# Designing a nanobody against a DUF2867 protein

The target is a DUF2867 domain-containing protein from Actinomycetota, possibly one domain of it.

Target sequence: MAHVDYEDYHLVDVPKASDRTAEAWARAVLEDAPESLRRSLRSGWRSLGIRLGPVAGAGVLGWPVRRSDPDVVLLGATSRLGMQGELLIERRPQHLLFATLLQFDSPLARAVWAPIARPHVRVVRHVLEQARARWE

Starting nanobody, numbered sequentially along the chain: EVQLQESGGGLVQAGGSLRLSCAASGSIPPILFVGWYRQAPGKQREVVAVITFDDRKNYVDSVKGRFTISRDNAKNTVYLQMNSLKPEDTAVYYCNVDLDDLGPDDEWGKGTLVTVSS

This is the structural model for those sequences.
């Protein structure tokens, strides 16, 4: 991704954040979600033309892993709309940062995303709250 | 394996209309995403119109009000109605879809040629 046209961030309290790598936390958030939520997330991403791999593959819920350090995992995919998407999960001492980053390579992609941005933030919040409930 | 075939192109005078079709053979999973694309000689392939979740439709500015994307799920067919055609719409048109299954489909078809004469 050469530049960022859209970004949002969520910070969630995780007292034991050091117990897992950032990638392991990403899988705990996304792959350990209930089946109906996992299916809904994948359908939503694919309905935006995002090119995901298979669920049982090397990615995180189908998202290709572009970088995986102990403190940061970067998931990334292109979209058939003419945009690139990245999900960044950063492990901090007592928090996880979950970020969505987009680059719009087409005016169409920007137009499609504009009405989705606010619902997307609510969905990510719901996903993170569901994950936190599973850890407690 | 699902294959979608583009059709409906041809030669048309400026101001005319064409309806492009993209049809799947056999039974298919639900269509999650549909895009129509075009590639003019010497140019990059560009998105023209899309249907996303909840049947939301979006168009590039150059075709808004002239082109309409639609689908008929009973026939597993996607359409692009092109009205008020202009010479600059001349291109090979492609459809590309994502289905509600476990794998991506990144293959492009042969497309259908649209030639708009002045």

All structures and outcomes here are computed predictions, plausible but unverified by measurement.

## CDR1 and CDR3 beside the target's Arg46

The binder's Leu32, in CDR1, rests against the target's Arg46, which Asp101 in CDR3 only grazes. What happens if both shrink, in L32V+D101G? The variant is predicted to be strongly deleterious, with no reliable placement on the target. Either edit could be responsible. The starting design remains the parent, the best design so far and the basis for the next variant.

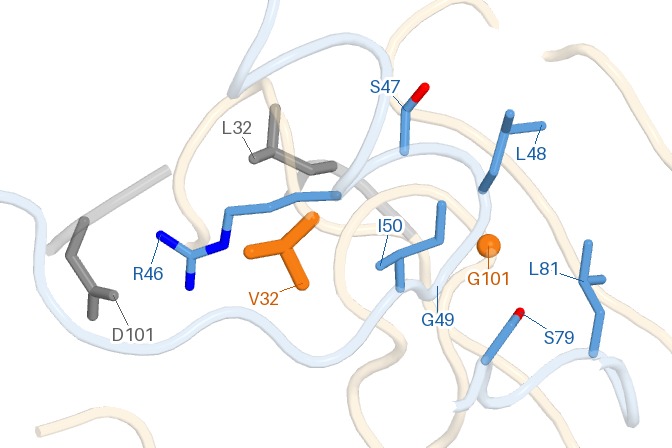
L32V+D101G overlaid on the parent's pose near the target's Arg46 and Ser47, with old side chains gray, new ones orange and target residues blue. These views use one predicted model apiece and draw its polar contacts as dashes; the text follows the consensus of the predictions, so the two can differ.

The binder's Phe33 lies across the target's Ser47, Leu48, Gly49, Arg80 and Leu81, while Asp100 in CDR3 has no lasting partner. How does F33P+D100K fare? It comes out far behind in the prediction, without a convincing binding mode. Proline removes a broad aromatic surface, and lysine brings positive charge toward an arginine-rich site, so both are suspects.

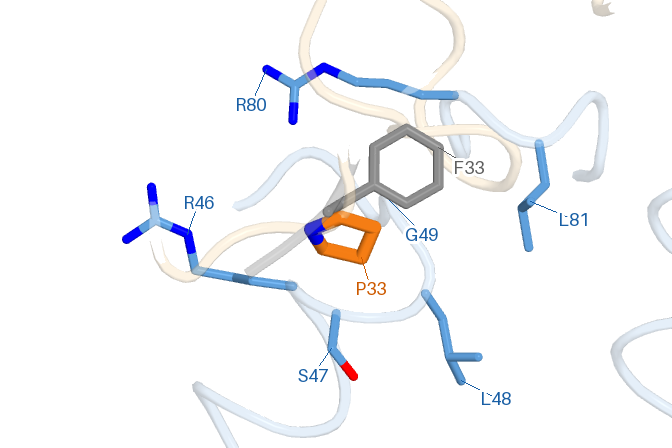
F33P, overlaid on the parent's pose, beside the target's Ser47, Leu48, Gly49, Arg80 and Leu81.

What about D101G alone, removing the binder side chain that just brushes the target's Arg46? This is expected to reduce affinity sharply, and the binding mode is again uncertain. The glycine edit thus suffices to explain the first variant's result. So faint a contact says little about why, but the loop may need the negative charge or become too flexible with glycine.

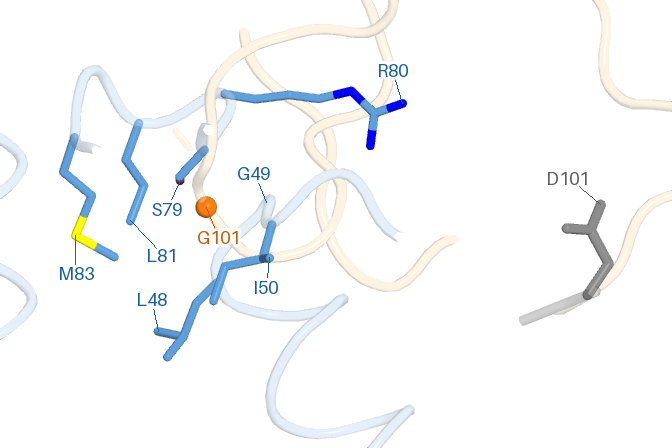
D101G, overlaid on the parent's pose, with the target's Gly49, Ile50 and Arg80.

## CDR2 and the hydrophobic patch

Val50 in the binder's CDR2 nestles against the target's Leu81 and Leu108. Does V50T, which swaps a methyl for a hydroxyl, suit that spot? It is predicted to destabilize the complex severely, leaving no trustworthy pose. The shape hardly changes, so the likely cost is a polar group against leucines that offer it no hydrogen bond.

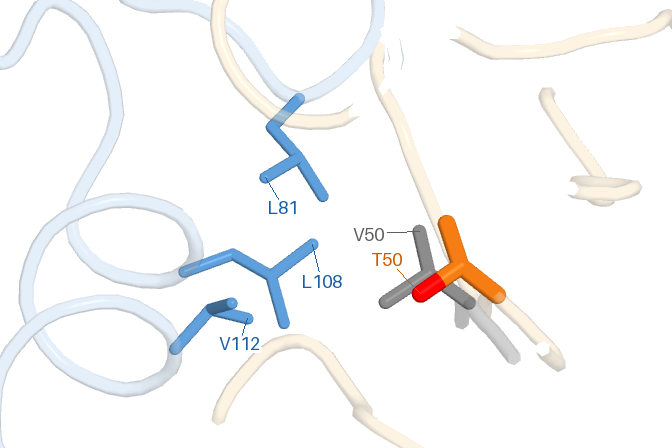
V50T, overlaid on the parent's pose, near the target's Leu81, Leu108 and Val112.

Nearby, the binder's Asn58 leans on the target's Leu108 and Val112. How does an aromatic ring fare there, in N58Y? The variant falls far behind in the prediction and has no well-defined position on the target. Tyrosine often suits hydrophobic surfaces, but may be too bulky against this helix.

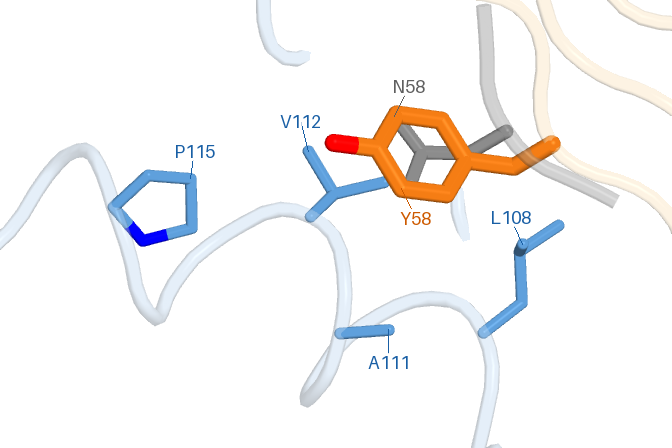
N58Y with the target's Leu108, Ala111, Val112 and Pro115.

## Around the target's Arg46 and Arg80

Val97, at the base of the binder's CDR3, has only marginal contact with the target's Arg80. What does the longer side chain of V97L do? It is predicted to be highly deleterious, with no dependable docking. The contacts do not explain this; leucine may disturb the footing of the loop.

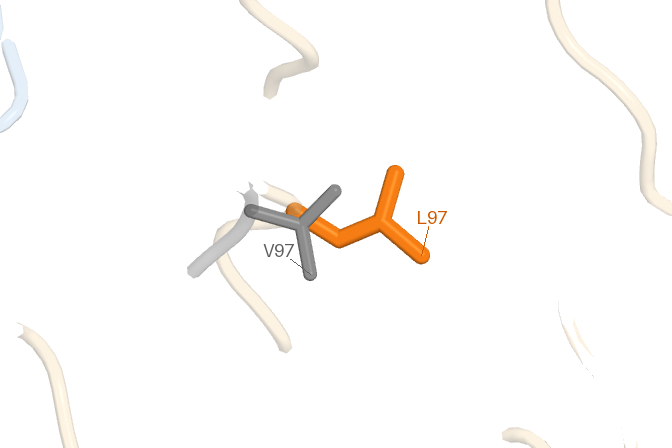
V97L, with no target residue close enough to be drawn.

The binder's Asp98 lies against the target's Arg46 and Arg80 and forms salt bridges with both, while Leu32 touches Arg46. What follows from making both valine, in L32V+D98V? The pair is expected to enhance affinity and becomes the new parent. Val32 touches the target's Ser47 as well as Arg46, and Val98 stays against both arginines without the salt bridges. Arginine's hydrocarbon stem can make a good partner for a nonpolar side chain, which may explain the gain, although neither edit can be credited separately.

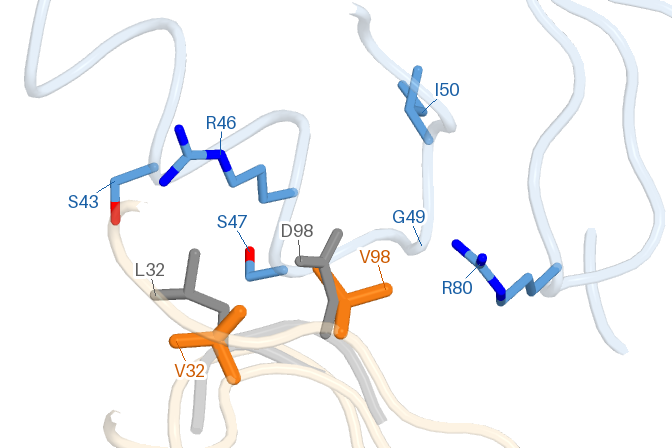
L32V+D98V beside the target's Arg46, Ser47 and Arg80.

In this parent, the binder's Arg56 in CDR2 skims the target's Pro115, and Leu99 in CDR3 lightly touches Arg46. What is the effect of R56Y+L99R? It is predicted to destabilize the complex greatly, and no credible pose emerges. The new arginine may repel the target's Arg46, but the tyrosine could equally be at fault.

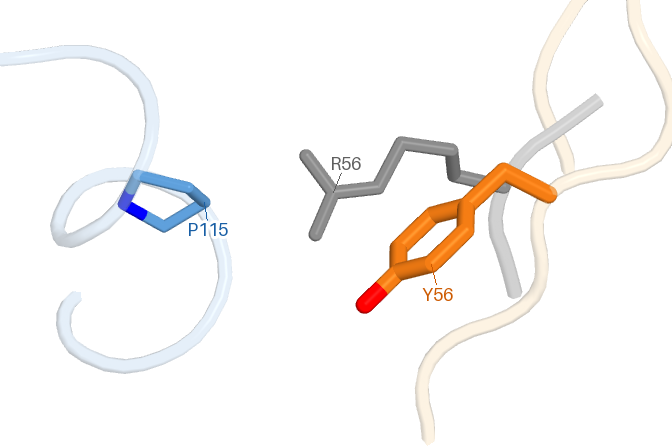
R56Y, overlaid on the parent's pose, near the target's Pro115.

The binder's Asn96, in CDR3, sits against the target's Arg80 and hydrogen-bonds to it. Tryptophan can stack on arginine, so how does N96W turn out? It is expected to reduce affinity drastically, with the binder's placement left uncertain. The ring probably crowds the site while giving up the asparagine's hydrogen bond.

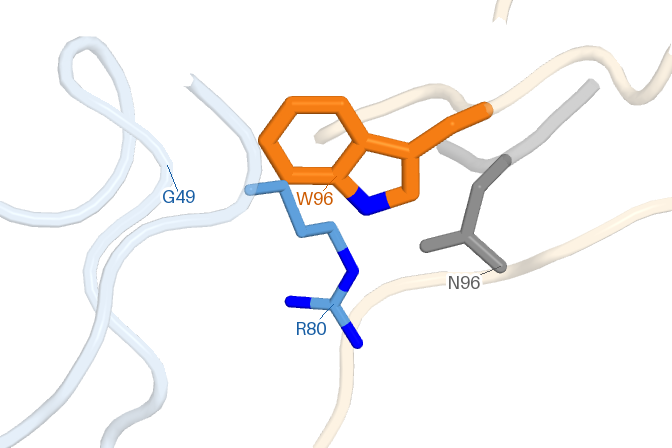
N96W with the target's Gly49 and Arg80.

## The middle of CDR3

The binder's Pro104 rests on Gly53 in a target loop. What happens when P104S opens that ring? The edit is predicted to be beneficial and is carried forward. Ser104 itself only brushes the target's Arg46, Leu52 and Arg80. However, the binder's Leu102 gains backbone hydrogen bonds to the target's Arg42 and Val55, and its Asp106 now lies against Arg80. Releasing proline's constraint probably lets CDR3 settle closer.

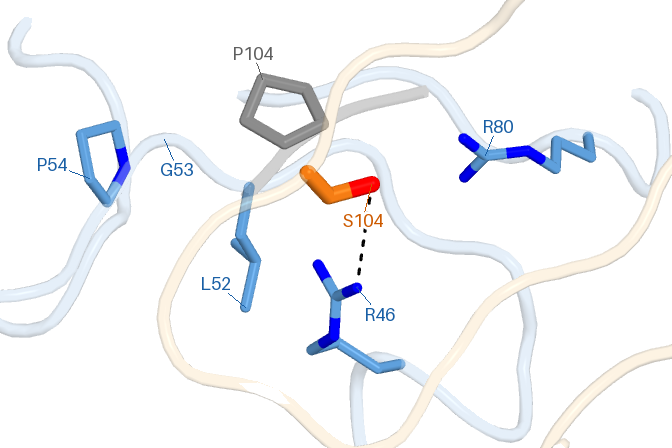
P104S among the target's Arg46, Leu52, Gly53, Pro54 and Arg80.

Given the light contacts of Ser104 with the target's Arg46, Leu52 and Arg80, what does S104R do? It comes out behind in the prediction, so serine stays. Arg104 only grazes Arg46, and the binder's Leu102 loses the hydrogen bonds it had gained. A long, positive side chain among target arginines plausibly pushes the loop away.

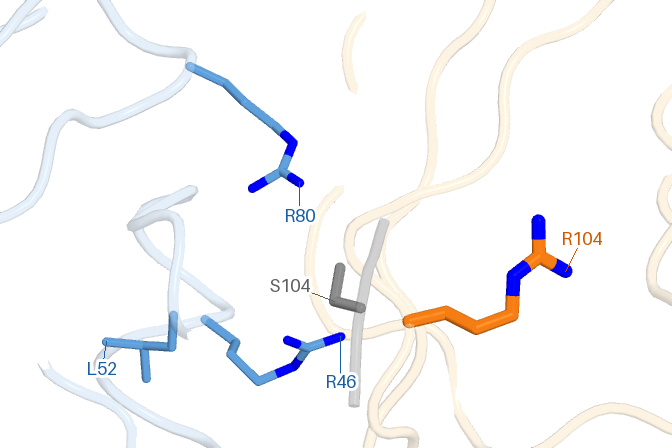
S104R near the target's Arg46, Leu52 and Arg80.

The binder's Leu102 touches the target's Val55 and hydrogen-bonds through its backbone to Arg42 and Val55. How does a charged replacement, L102D, compare? It is predicted to stabilize the complex and joins the parent. Asp102 keeps the same contacts, while the binder's Asn58 loses touch with the target's Leu108. The contacts do not account for the gain, though added negative charge may suit the nearby arginines.

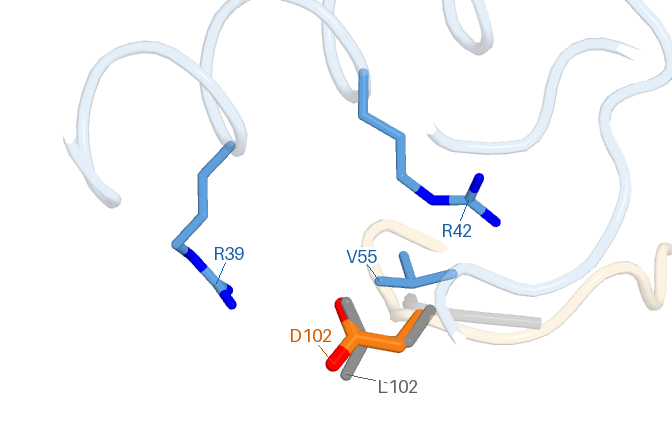
L102D with the target's Arg39, Arg42 and Val55.

The binder's Asp100 now makes glancing contact with the target's Ser43. What if D100G removes its side chain? This is predicted to be strongly deleterious. Gly100 has no stable partner, the binder's Asp101 and Asp102 lose their backbone hydrogen bonds to the target's Arg42, and Asp101 loses a salt bridge with Arg46. Asp100 seems to support its neighbours, through either loop shape or charge.

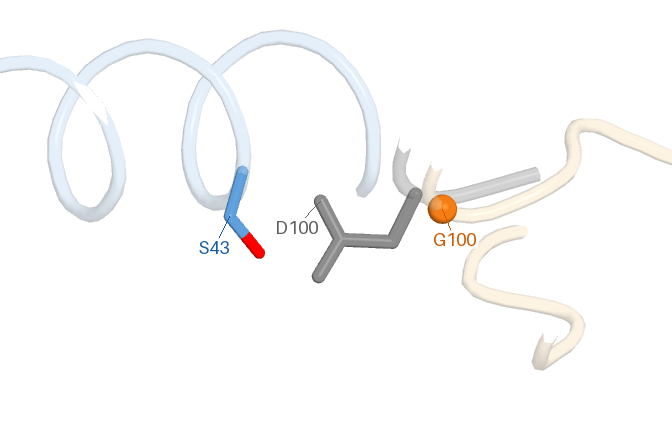
D100G near the target's Ser43.

## The target's Arg80 and Leu81 and their surroundings

The binder's Phe33 still covers the target's Ser47, Leu48, Gly49, Arg80 and Leu81. What does a larger ring do, in F33W? It is expected to reduce affinity substantially. Trp33 touches the same residues, and the binder's Asp101 gains a backbone hydrogen bond to the target's Arg46. Yet the binder's Val32 parts from Ser47, and its Asp106 no longer lies snugly against Arg80. The extra bulk probably displaces surrounding contacts.

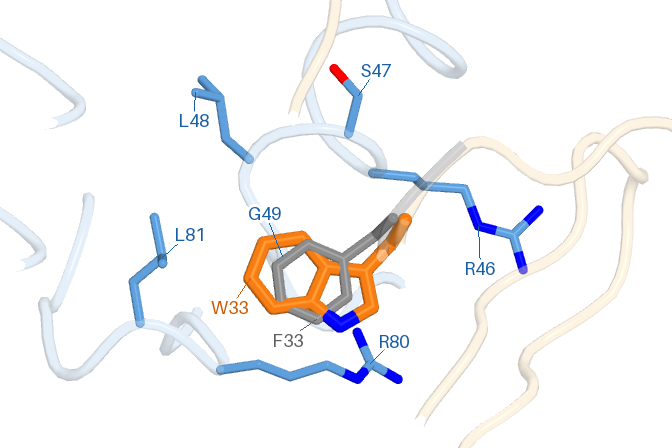
F33W beside the target's Ser47, Leu48, Gly49, Arg80 and Leu81.

Asp106 in the binder's CDR3 lies along the target's Arg80 and forms a salt bridge with it. How does D106N, similar in shape but uncharged, compare? It comes out far behind in the prediction. Asn106 makes only a backbone hydrogen bond to Arg80. Elsewhere, the binder's Val98 leaves Arg80, its Arg56 leaves the target's Pro115, and its Asp101 loses a backbone hydrogen bond to Arg42. The salt bridge appears to anchor much of the interface.

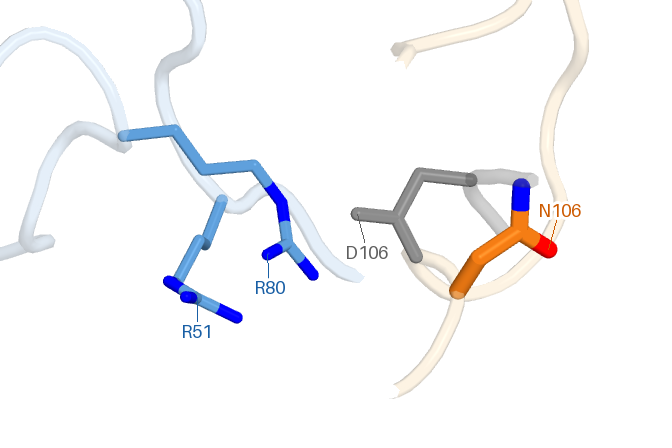
D106N with the target's Arg51 and Arg80.

The binder's Val50 contacts the target's Leu108, and Asp105 in CDR3 has a backbone hydrogen bond to Arg46. What comes of lengthening both, in V50Q+D105E? The pair is predicted to destabilize the complex badly, with no reliable binding mode. Glutamine, like threonine earlier, places a polar group against leucine, but the glutamate may also contribute.

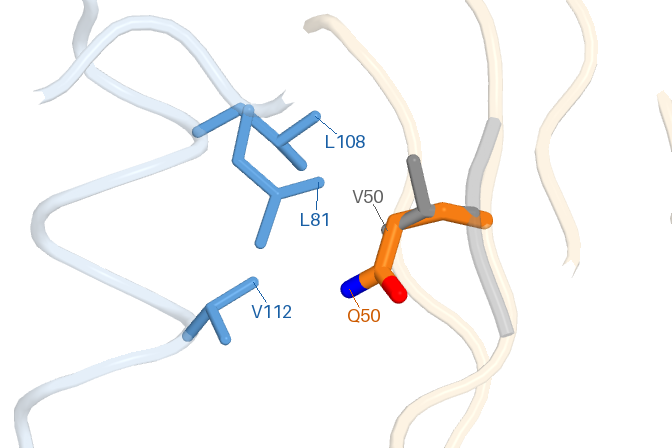
V50Q near the target's Leu81, Leu108 and Val112.

## What this target wants

The best design carries L32V+D98V+L102D+P104S and comes out far ahead of the start in the prediction, with a confidently modelled interface.

Its sequence: EVQLQESGGGLVQAGGSLRLSCAASGSIPPIVFVGWYRQAPGKQREVVAVITFDDRKNYVDSVKGRFTISRDNAKNTVYLQMNSLKPEDTAVYYCNVVLDDDGSDDEWGKGTLVTVSS

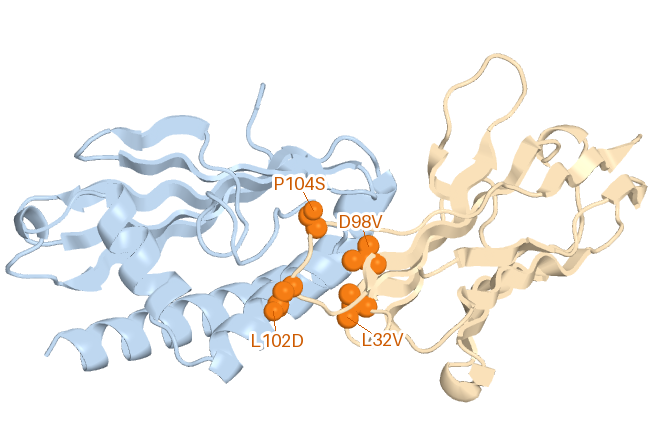
The whole complex, with the target pale blue, the binder pale orange and side chains that differ from the start as orange spheres.

The predictions favor an acidic CDR3 facing the target's Arg42, Arg46 and Arg80. The binder's Asp101 pairs with Arg46 and its Asp106 with Arg80, supported by Asp100, Asp102 and backbone hydrogen bonds along the loop. Small Ser104 and hydrogen-bonding Asn96 suit this region. Not every salt bridge is needed: Val98, introduced together with Val32, fits against the arginines without one.

Elsewhere, the predictions favor closely fitting, mostly nonpolar contacts. The binder's Phe33 covers the target's Ser47 to Gly49, Arg80 and Leu81. Framework Val47 and CDR2's Val50 meet the target's Leu108, while the binder's Thr52 and Asn58 meet Val112 and framework Tyr37 hydrogen-bonds to the backbone of Arg80.

In the binder, the predictions argue against glycine at 100 or 101, losing the charge at 106, arginine at 104, a polar side chain at 50, and extra bulk at 33, 58, 96 or 97.